Client: What are the target and the starting design?

Consultant: The target is a DUF1844 domain-containing protein from Planctomycetota, possibly just one domain of it, and the binder is a nanobody.

Target: MPATIQAPLDMVESIAAMRLPPKADGYLQNLMDRNNEGDLTEQEREELEALVEISETIALLRSQALDLLGRRP

Starting design: QVQLQESGGGLVQAGGSLRLSCAASGRTSSLIAMGWFRQAPGKEREFVAAILLRAGITNYADSVKGRFTISRDNAKNTVYLQMNSLKPEDTAVYYCAASKGIRPGGSADYWGQGTQVTVSS

Modelled complex:
Amino acid sequence: MPATIQAPLDMVESIAAMRLPPKADGYLQNLMDRNNEGDLTEQEREELEALVEISETIALLRSQALDLLGRRP
Amino acid sequence: QVQLQESGGGLVQAGGSLRLSCAASGRTSSLIAMGWFRQAPGKEREFVAAILLRAGITNYADSVKGRFTISRDNAKNTVYLQMNSLKPEDTAVYYCAASKGIRPGGSADYWGQGTQVTVSS
Repeated sequence: MPATIQAPLDMVESIAAMRLPPKADGYLQNLMDRNNEGDLTEQEREELEALVEISETIALLRSQALDLLGRRP
Repeated sequence: QVQLQESGGGLVQAGGSLRLSCAASGRTSSLIAMGWFRQAPGKEREFVAAILLRAGITNYADSVKGRFTISRDNAKNTVYLQMNSLKPEDTAVYYCAASKGIRPGGSADYWGQGTQVTVSS
């Protein structure tokens, strides 16, 4: 059985509310739109890959927190 | 390796709606993004819509913005394309696509076999 710990409810709720900061989210959206047009430099493509990885990591943590709170569909 | 299976295509009158589905099977945990491309006879394949599977961030070709919506159900490893206000110009074979990373020009690592959508005027 996996080990578990107790955690404060407000900590779990904070993780469930995590998002990319607005400026990073906006840049990510801009890079994704321009990627569809084939309009990225190599450096911009590397930045896109990094932002996607960060965004996906945050989304995974948020999903786990929501499951613990019983708030996922 | 990942297998993609599209469904939901068909014939519909202009102004109508269809919902496409794409179920992924195999080593799906490596996938970062899924989406849709389409190809009309005599034309090049073009990007339609994509979604980041965990983050839920979506993006669309200009020609379908406001009419099409991509969504996902990660529990079923399935993405959907809700197509509203269909036009004869939307007639094409629609391909589900999936990737393990972000690819230049919105290309993909895995492709489905395609499903025909025909919009009559």

Numbering runs sequentially along each chain, not by an antibody scheme. Every structure and outcome here is computed, and none is measured.

Client: How does the nanobody sit?

Consultant: It lies against a largely helical surface. In CDR2, L52 rests on target M32 and V52, R54 forms a salt bridge with target E56, and A55 meets target S55 while its backbone hydrogen-bonds to E56. Binder I57 touches target L28, and binder N59 hydrogen-bonds to target D33. In CDR3, I102 covers target L48 and V52, and the backbones of R103 and G105 bond to target N35. Framework F47 leans on target N36.

Client: What would you expect the binder mutations I32F/L52R/N59G to do to binding?

Consultant: Probably weaken it, and no reliable pose emerges. Binder I32, in CDR1, only grazed target V52 and E56. Arginine at binder 52 brings charge to a hydrophobic contact, and glycine at 59 removes the side chain that bonded to target D33. Any of the mutations could be responsible.

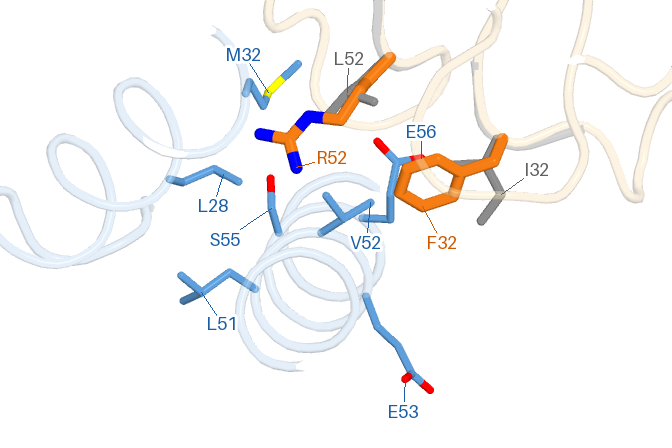
L52R and I32F, laid onto the earlier pose near target M32, V52 and E56, with old side chains gray, new ones orange and target residues blue. The close-ups each come from a single predicted structure, whose polar contacts are dashed; the text counts only contacts that most of the models share.

Client: Is L52V alone an improvement?

Consultant: No, a predicted regression, with no dependable pose. Valine is still hydrophobic but shorter, so leucine's reach to target M32 and V52 probably matters.

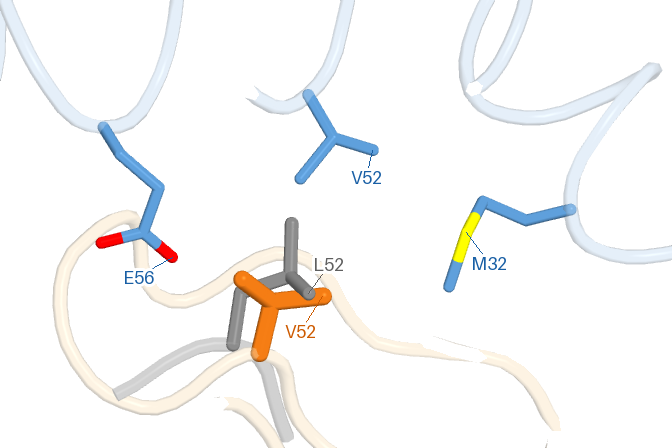
L52V beside target M32, V52 and E56.

Client: Does G106N outperform the best design so far?

Consultant: No, they are predicted to perform alike. This CDR3 glycine only brushed target N35 and N36, and asparagine finds no lasting partner. The starting design stays.

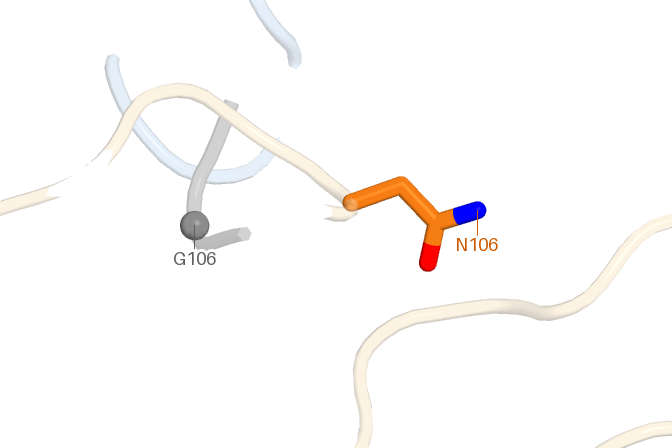
G106N, with the old binder laid onto the new pose and no target residue close enough to draw.

Client: Does P104L damage the interface?

Consultant: No, it is predicted to benefit binding, and it is carried forward. Proline grazed target N35 and leucine merely grazes N36, so direct contact explains little. However, the backbone bond to target N35 passes from binder R103 to I102, and binder A55 now rests against target E56. Removing proline's constraint may let CDR3 settle differently.

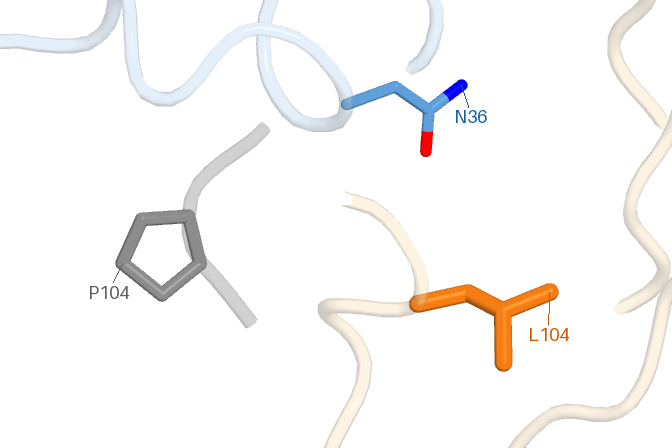
P104L near target N36, with the old binder laid onto the new pose.

Client: Does L52E/A55T/I57W leave binding intact?

Consultant: No, predicted binding is severely impaired, and the binder has no convincing placement. Glutamate puts charge against target M32 and V52, threonine adds branching beside target S55 and E56, and tryptophan adds bulk at target L28. Their effects cannot be separated.

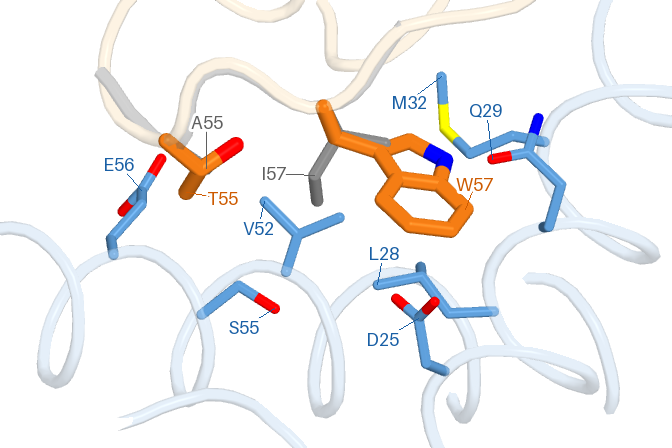
I57W and A55T, laid onto the earlier pose near target L28, S55 and E56.

Client: What would you expect from A55S?

Consultant: Probably much weaker binding, with no trustworthy pose. Alanine sat against target S55 and E56, and serine adds only a hydroxyl. The old contacts do not explain so large a loss.

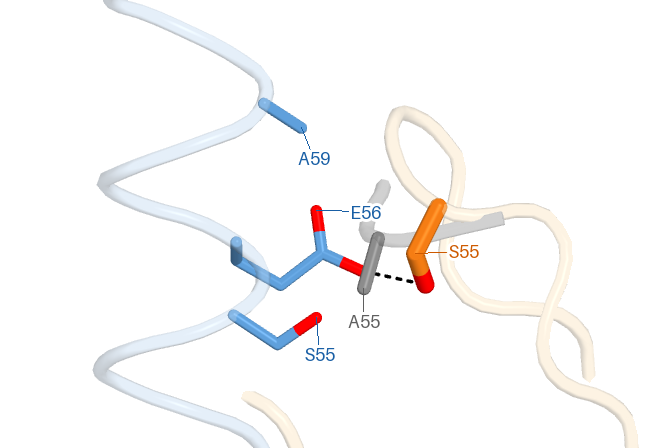
A55S beside target S55, E56 and A59.

Client: Does G105P represent an improvement?

Consultant: No, a large predicted regression, and the pose becomes uncertain. Glycine only skimmed target N36. Proline restricts the backbone, which may not suit CDR3 as it sits in this design.

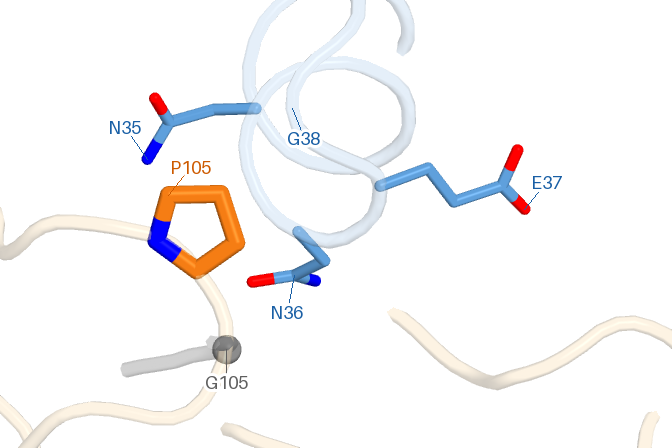
G105P near target N35, N36, E37 and G38.

Client: Does I57R/N59T outperform the best design so far?

Consultant: Yes, by a wide predicted margin, and both mutations are kept. Isoleucine touched only target L28. Arginine lies along L28, Q29 and M32, hydrogen-bonds to Q29 and forms a salt bridge with D25, suiting a patch that mixes hydrophobic and polar groups. Binder N59 by now just rested on target M32, whereas threonine touches M32 and N36 and hydrogen-bonds to D33 and N36.

Elsewhere, binder R54 reaches target L60, and the backbones of binder R54 and A55 bond to target E56, although a salt bridge from binder K65 to target D33 is lost. Neither mutation can take sole credit.

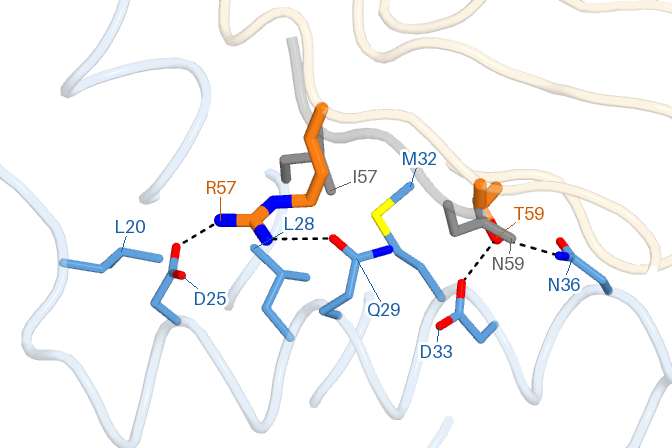
I57R and N59T with target D25, L28, Q29, M32, D33 and N36.

Client: Does I102P damage the interface?

Consultant: No, binding likely holds, but without a gain the mutation is not kept. Isoleucine covered target L48, E49 and V52, and the nonpolar proline ring retains E49 and V52. Binder R103 comes up against target R45, a like charge, at no evident net cost.

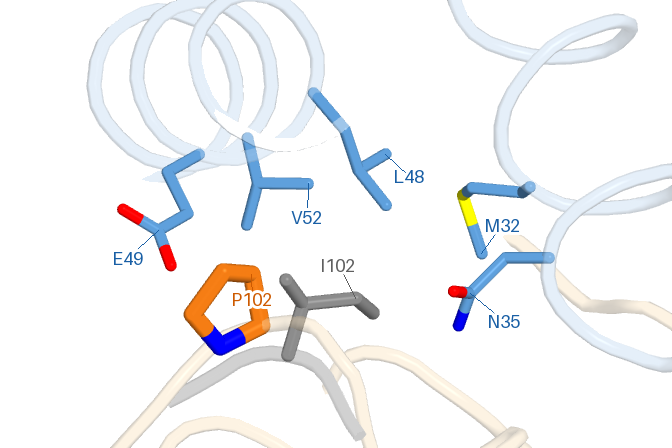
I102P near target L48, E49 and V52.

Client: Does I102P/R103L leave binding intact?

Consultant: Yes, essentially untouched in the prediction, so neither is adopted here. Proline now covers target L48 as well. Binder R103 had no stable contact, while leucine bonds to target N35 through its backbone, and binder I32 meets target E56. These additions bring no clear advantage.

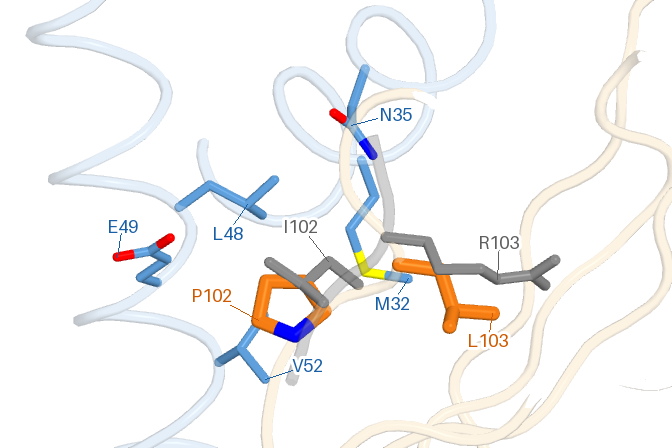
I102P and R103L near target N35, L48, E49 and V52.

Client: What would you expect from G105P now that R57 and T59 are present?

Consultant: Probably no change, so the best design so far stands. Glycine had no persistent contact, and proline rests against target N36 and G38. The mutation that was so costly earlier is tolerated, perhaps because CDR2 now holds the pose more securely.

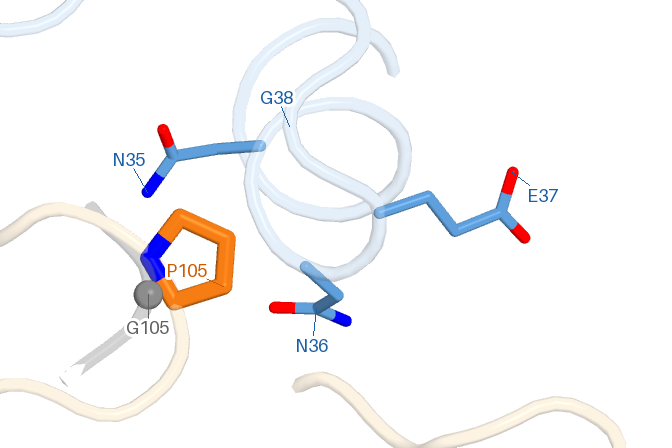
G105P beside target N35, N36, E37 and G38.

Client: Is T58S/T59Q an improvement?

Consultant: No, a large predicted regression. Binder T58 made a backbone hydrogen bond to target Q29, which serine hardly touches. Glutamine at binder 59 keeps contact with target M32 but loses the bonds to D33 and N36, perhaps because its polar end extends too far. Binder R103 also approaches the positive target R45.

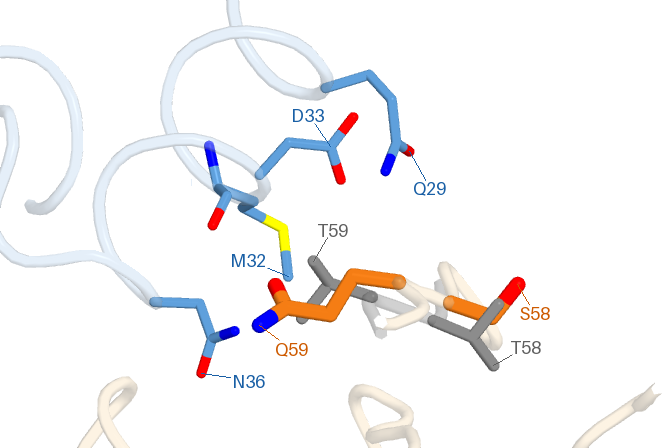
T59Q and T58S with target Q29, M32, D33 and N36.

Client: Does T59V/L104P outperform the best design so far?

Consultant: No, it is predicted to underperform. Valine has threonine's shape without the hydroxyl, and it touches target M32 and D33 but makes no hydrogen bonds. The backbone bond from binder Y60 to target N36 goes too. Leucine at binder 104 grazed target N35, while proline meets R45. The hydroxyl probably matters, but undoing the helpful P104L could also explain the drop.

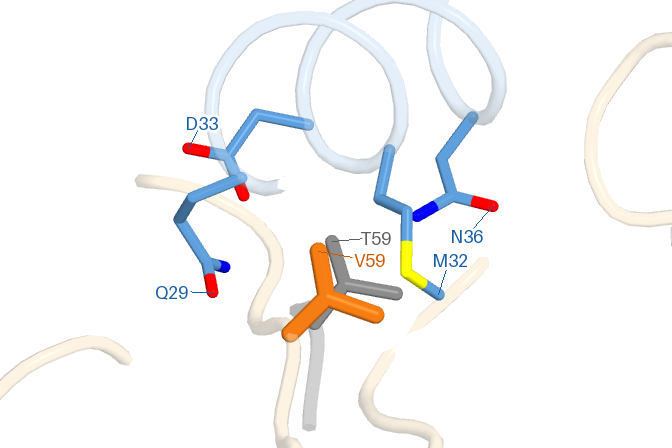
T59V with target Q29, M32, D33 and N36.

Client: Does I32M/L52D damage the interface?

Consultant: Yes, binding likely suffers badly, and no credible pose remains. Binder I32 was only at the fringe of target V52 and E56. Aspartate is the likelier culprit, since it replaces leucine's hydrophobic contact with target M32 and V52 by a short, charged group near acidic E56.

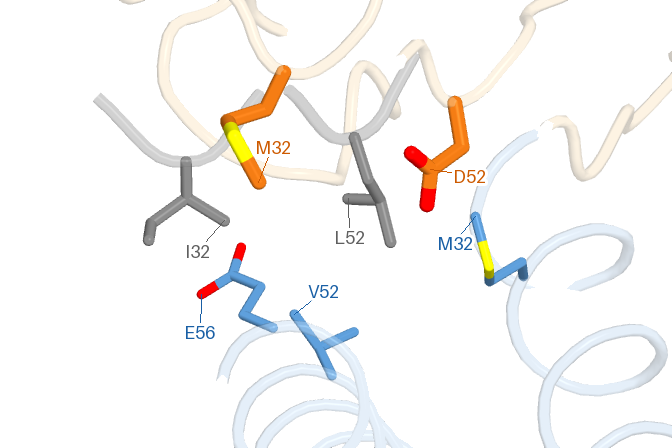
L52D and I32M near target M32, V52 and E56.

Client: Does L52F/I102S leave binding intact?

Consultant: No, predicted binding is greatly impaired. Phenylalanine keeps target M32 and V52 and adds E56. Serine keeps target E49 and V52 but loses L48, and binder R103 presses against target R45. Proline lost L48 and brought the same arginines together without harm, so I suspect the ring's bulk, serine's polarity, or both.

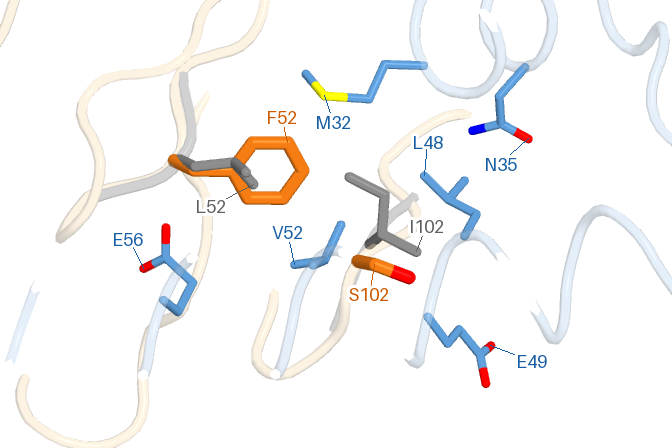
I102S and L52F near target M32, L48, E49, V52 and E56.

Client: What would you expect A55S/R103L/G105P to do?

Consultant: Probably strengthen binding, and all are carried forward. Serine keeps alanine's backbone bond to target E56 and adds a side-chain hydrogen bond to it. Binder R103 and G105 had no lasting contacts, whereas L103 bonds to target N35 through its backbone and P105 rests on target N35 and G38. Binder L52 also reaches target E56.

R103L and G105P each appeared in neutral candidates, which makes serine a tempting explanation. Yet A55S alone was very harmful before R57 and T59 arrived, so the gain belongs to the combination in this setting.

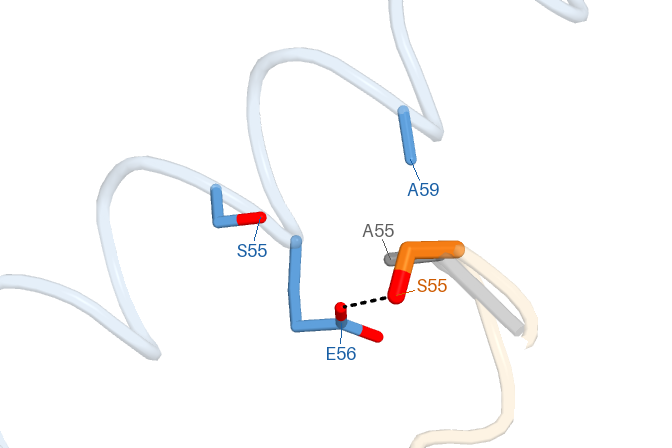
A55S beside target S55, E56 and A59.

Client: Is S55R/P105N an improvement?

Consultant: No, a large predicted regression, in a different pose. Binder S55 bonded to target E56, but arginine lies against target E49 and A50 and forms a salt bridge with E53. Asparagine loses proline's contacts with target N35 and G38. A new salt bridge seemingly cannot make up for leaving the original arrangement.

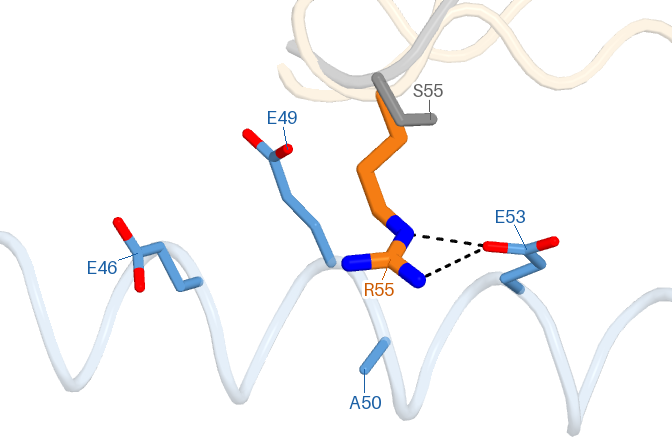
S55R near target E49, A50 and E53, with the old binder laid onto the new pose.

Client: Does R54W/S55I/L103N outperform the best design so far?

Consultant: No, it is predicted to fall far short, with no reliable pose. Binder R54 lay against target E56 and L60, and tryptophan removes its positive charge beside that glutamate. Isoleucine lacks the hydroxyl that bonded to target E56. Binder L103 held target N35 through its backbone, so asparagine's effect is harder to judge.

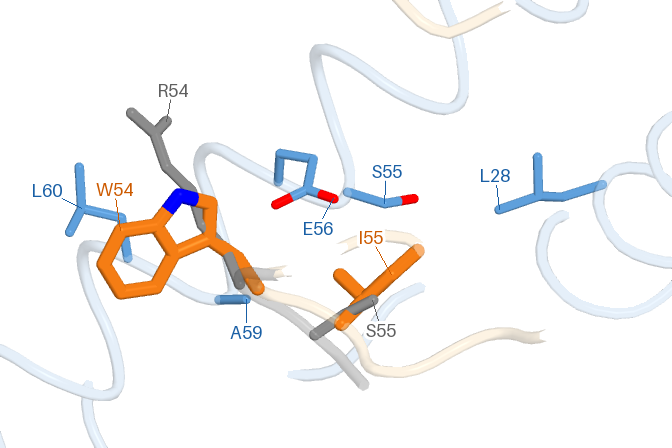
R54W and S55I near target S55, E56, A59 and L60.

Client: Which design is best overall?

Consultant: The one carrying A55S/I57R/N59T/R103L/P104L/G105P. It is predicted to bind far better than the start, with a confidently modelled interface.

Final design: QVQLQESGGGLVQAGGSLRLSCAASGRTSSLIAMGWFRQAPGKEREFVAAILLRSGRTTYADSVKGRFTISRDNAKNTVYLQMNSLKPEDTAVYYCAASKGILLPGSADYWGQGTQVTVSS

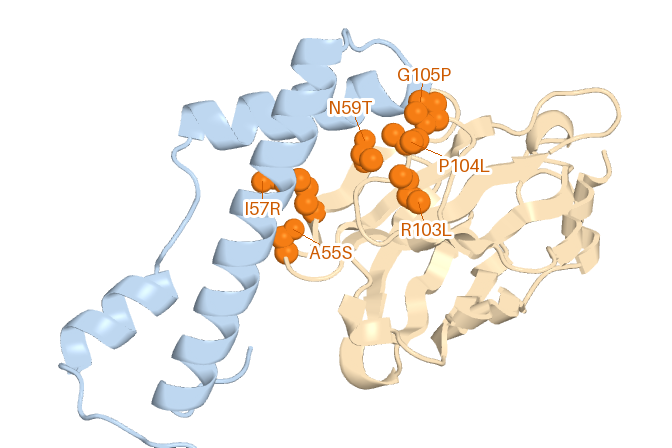
The whole final complex, with the target pale blue, the binder pale orange and side chains that differ from the start as orange spheres.

Client: What does this target want from a binder?

Consultant: The predictions favor a hydrophobic center with polar contacts around it, carried mainly by CDR2. Leucine at binder 52 fits target M32 and V52, and every candidate replacing it fares worse, though only valine is tested alone. Arginine at binder 57 spans target D25 to M32. Threonines at binder 58 and 59 support hydrogen bonds to target Q29, D33 and N36, with framework F47 and Y60 also meeting N36. Target E56 is best served by binder R54 and a small residue at binder 55, with serine favored only in the final combination.

In CDR3, the predictions favor nonpolar isoleucine or proline at binder 102 against target E49 and V52, leucine over proline at 104, and a backbone bond to target N35. Binder L103 and P105 suit the final design, while position 106 seems to matter little.

They argue against charge or a change of size at binder 52, larger side chains at 55, and giving up the hydroxyl at 59, although most of that evidence comes from combined mutations. Serine at binder 55 and proline at 105 need particular care, because their predicted effects depend on the rest of the interface.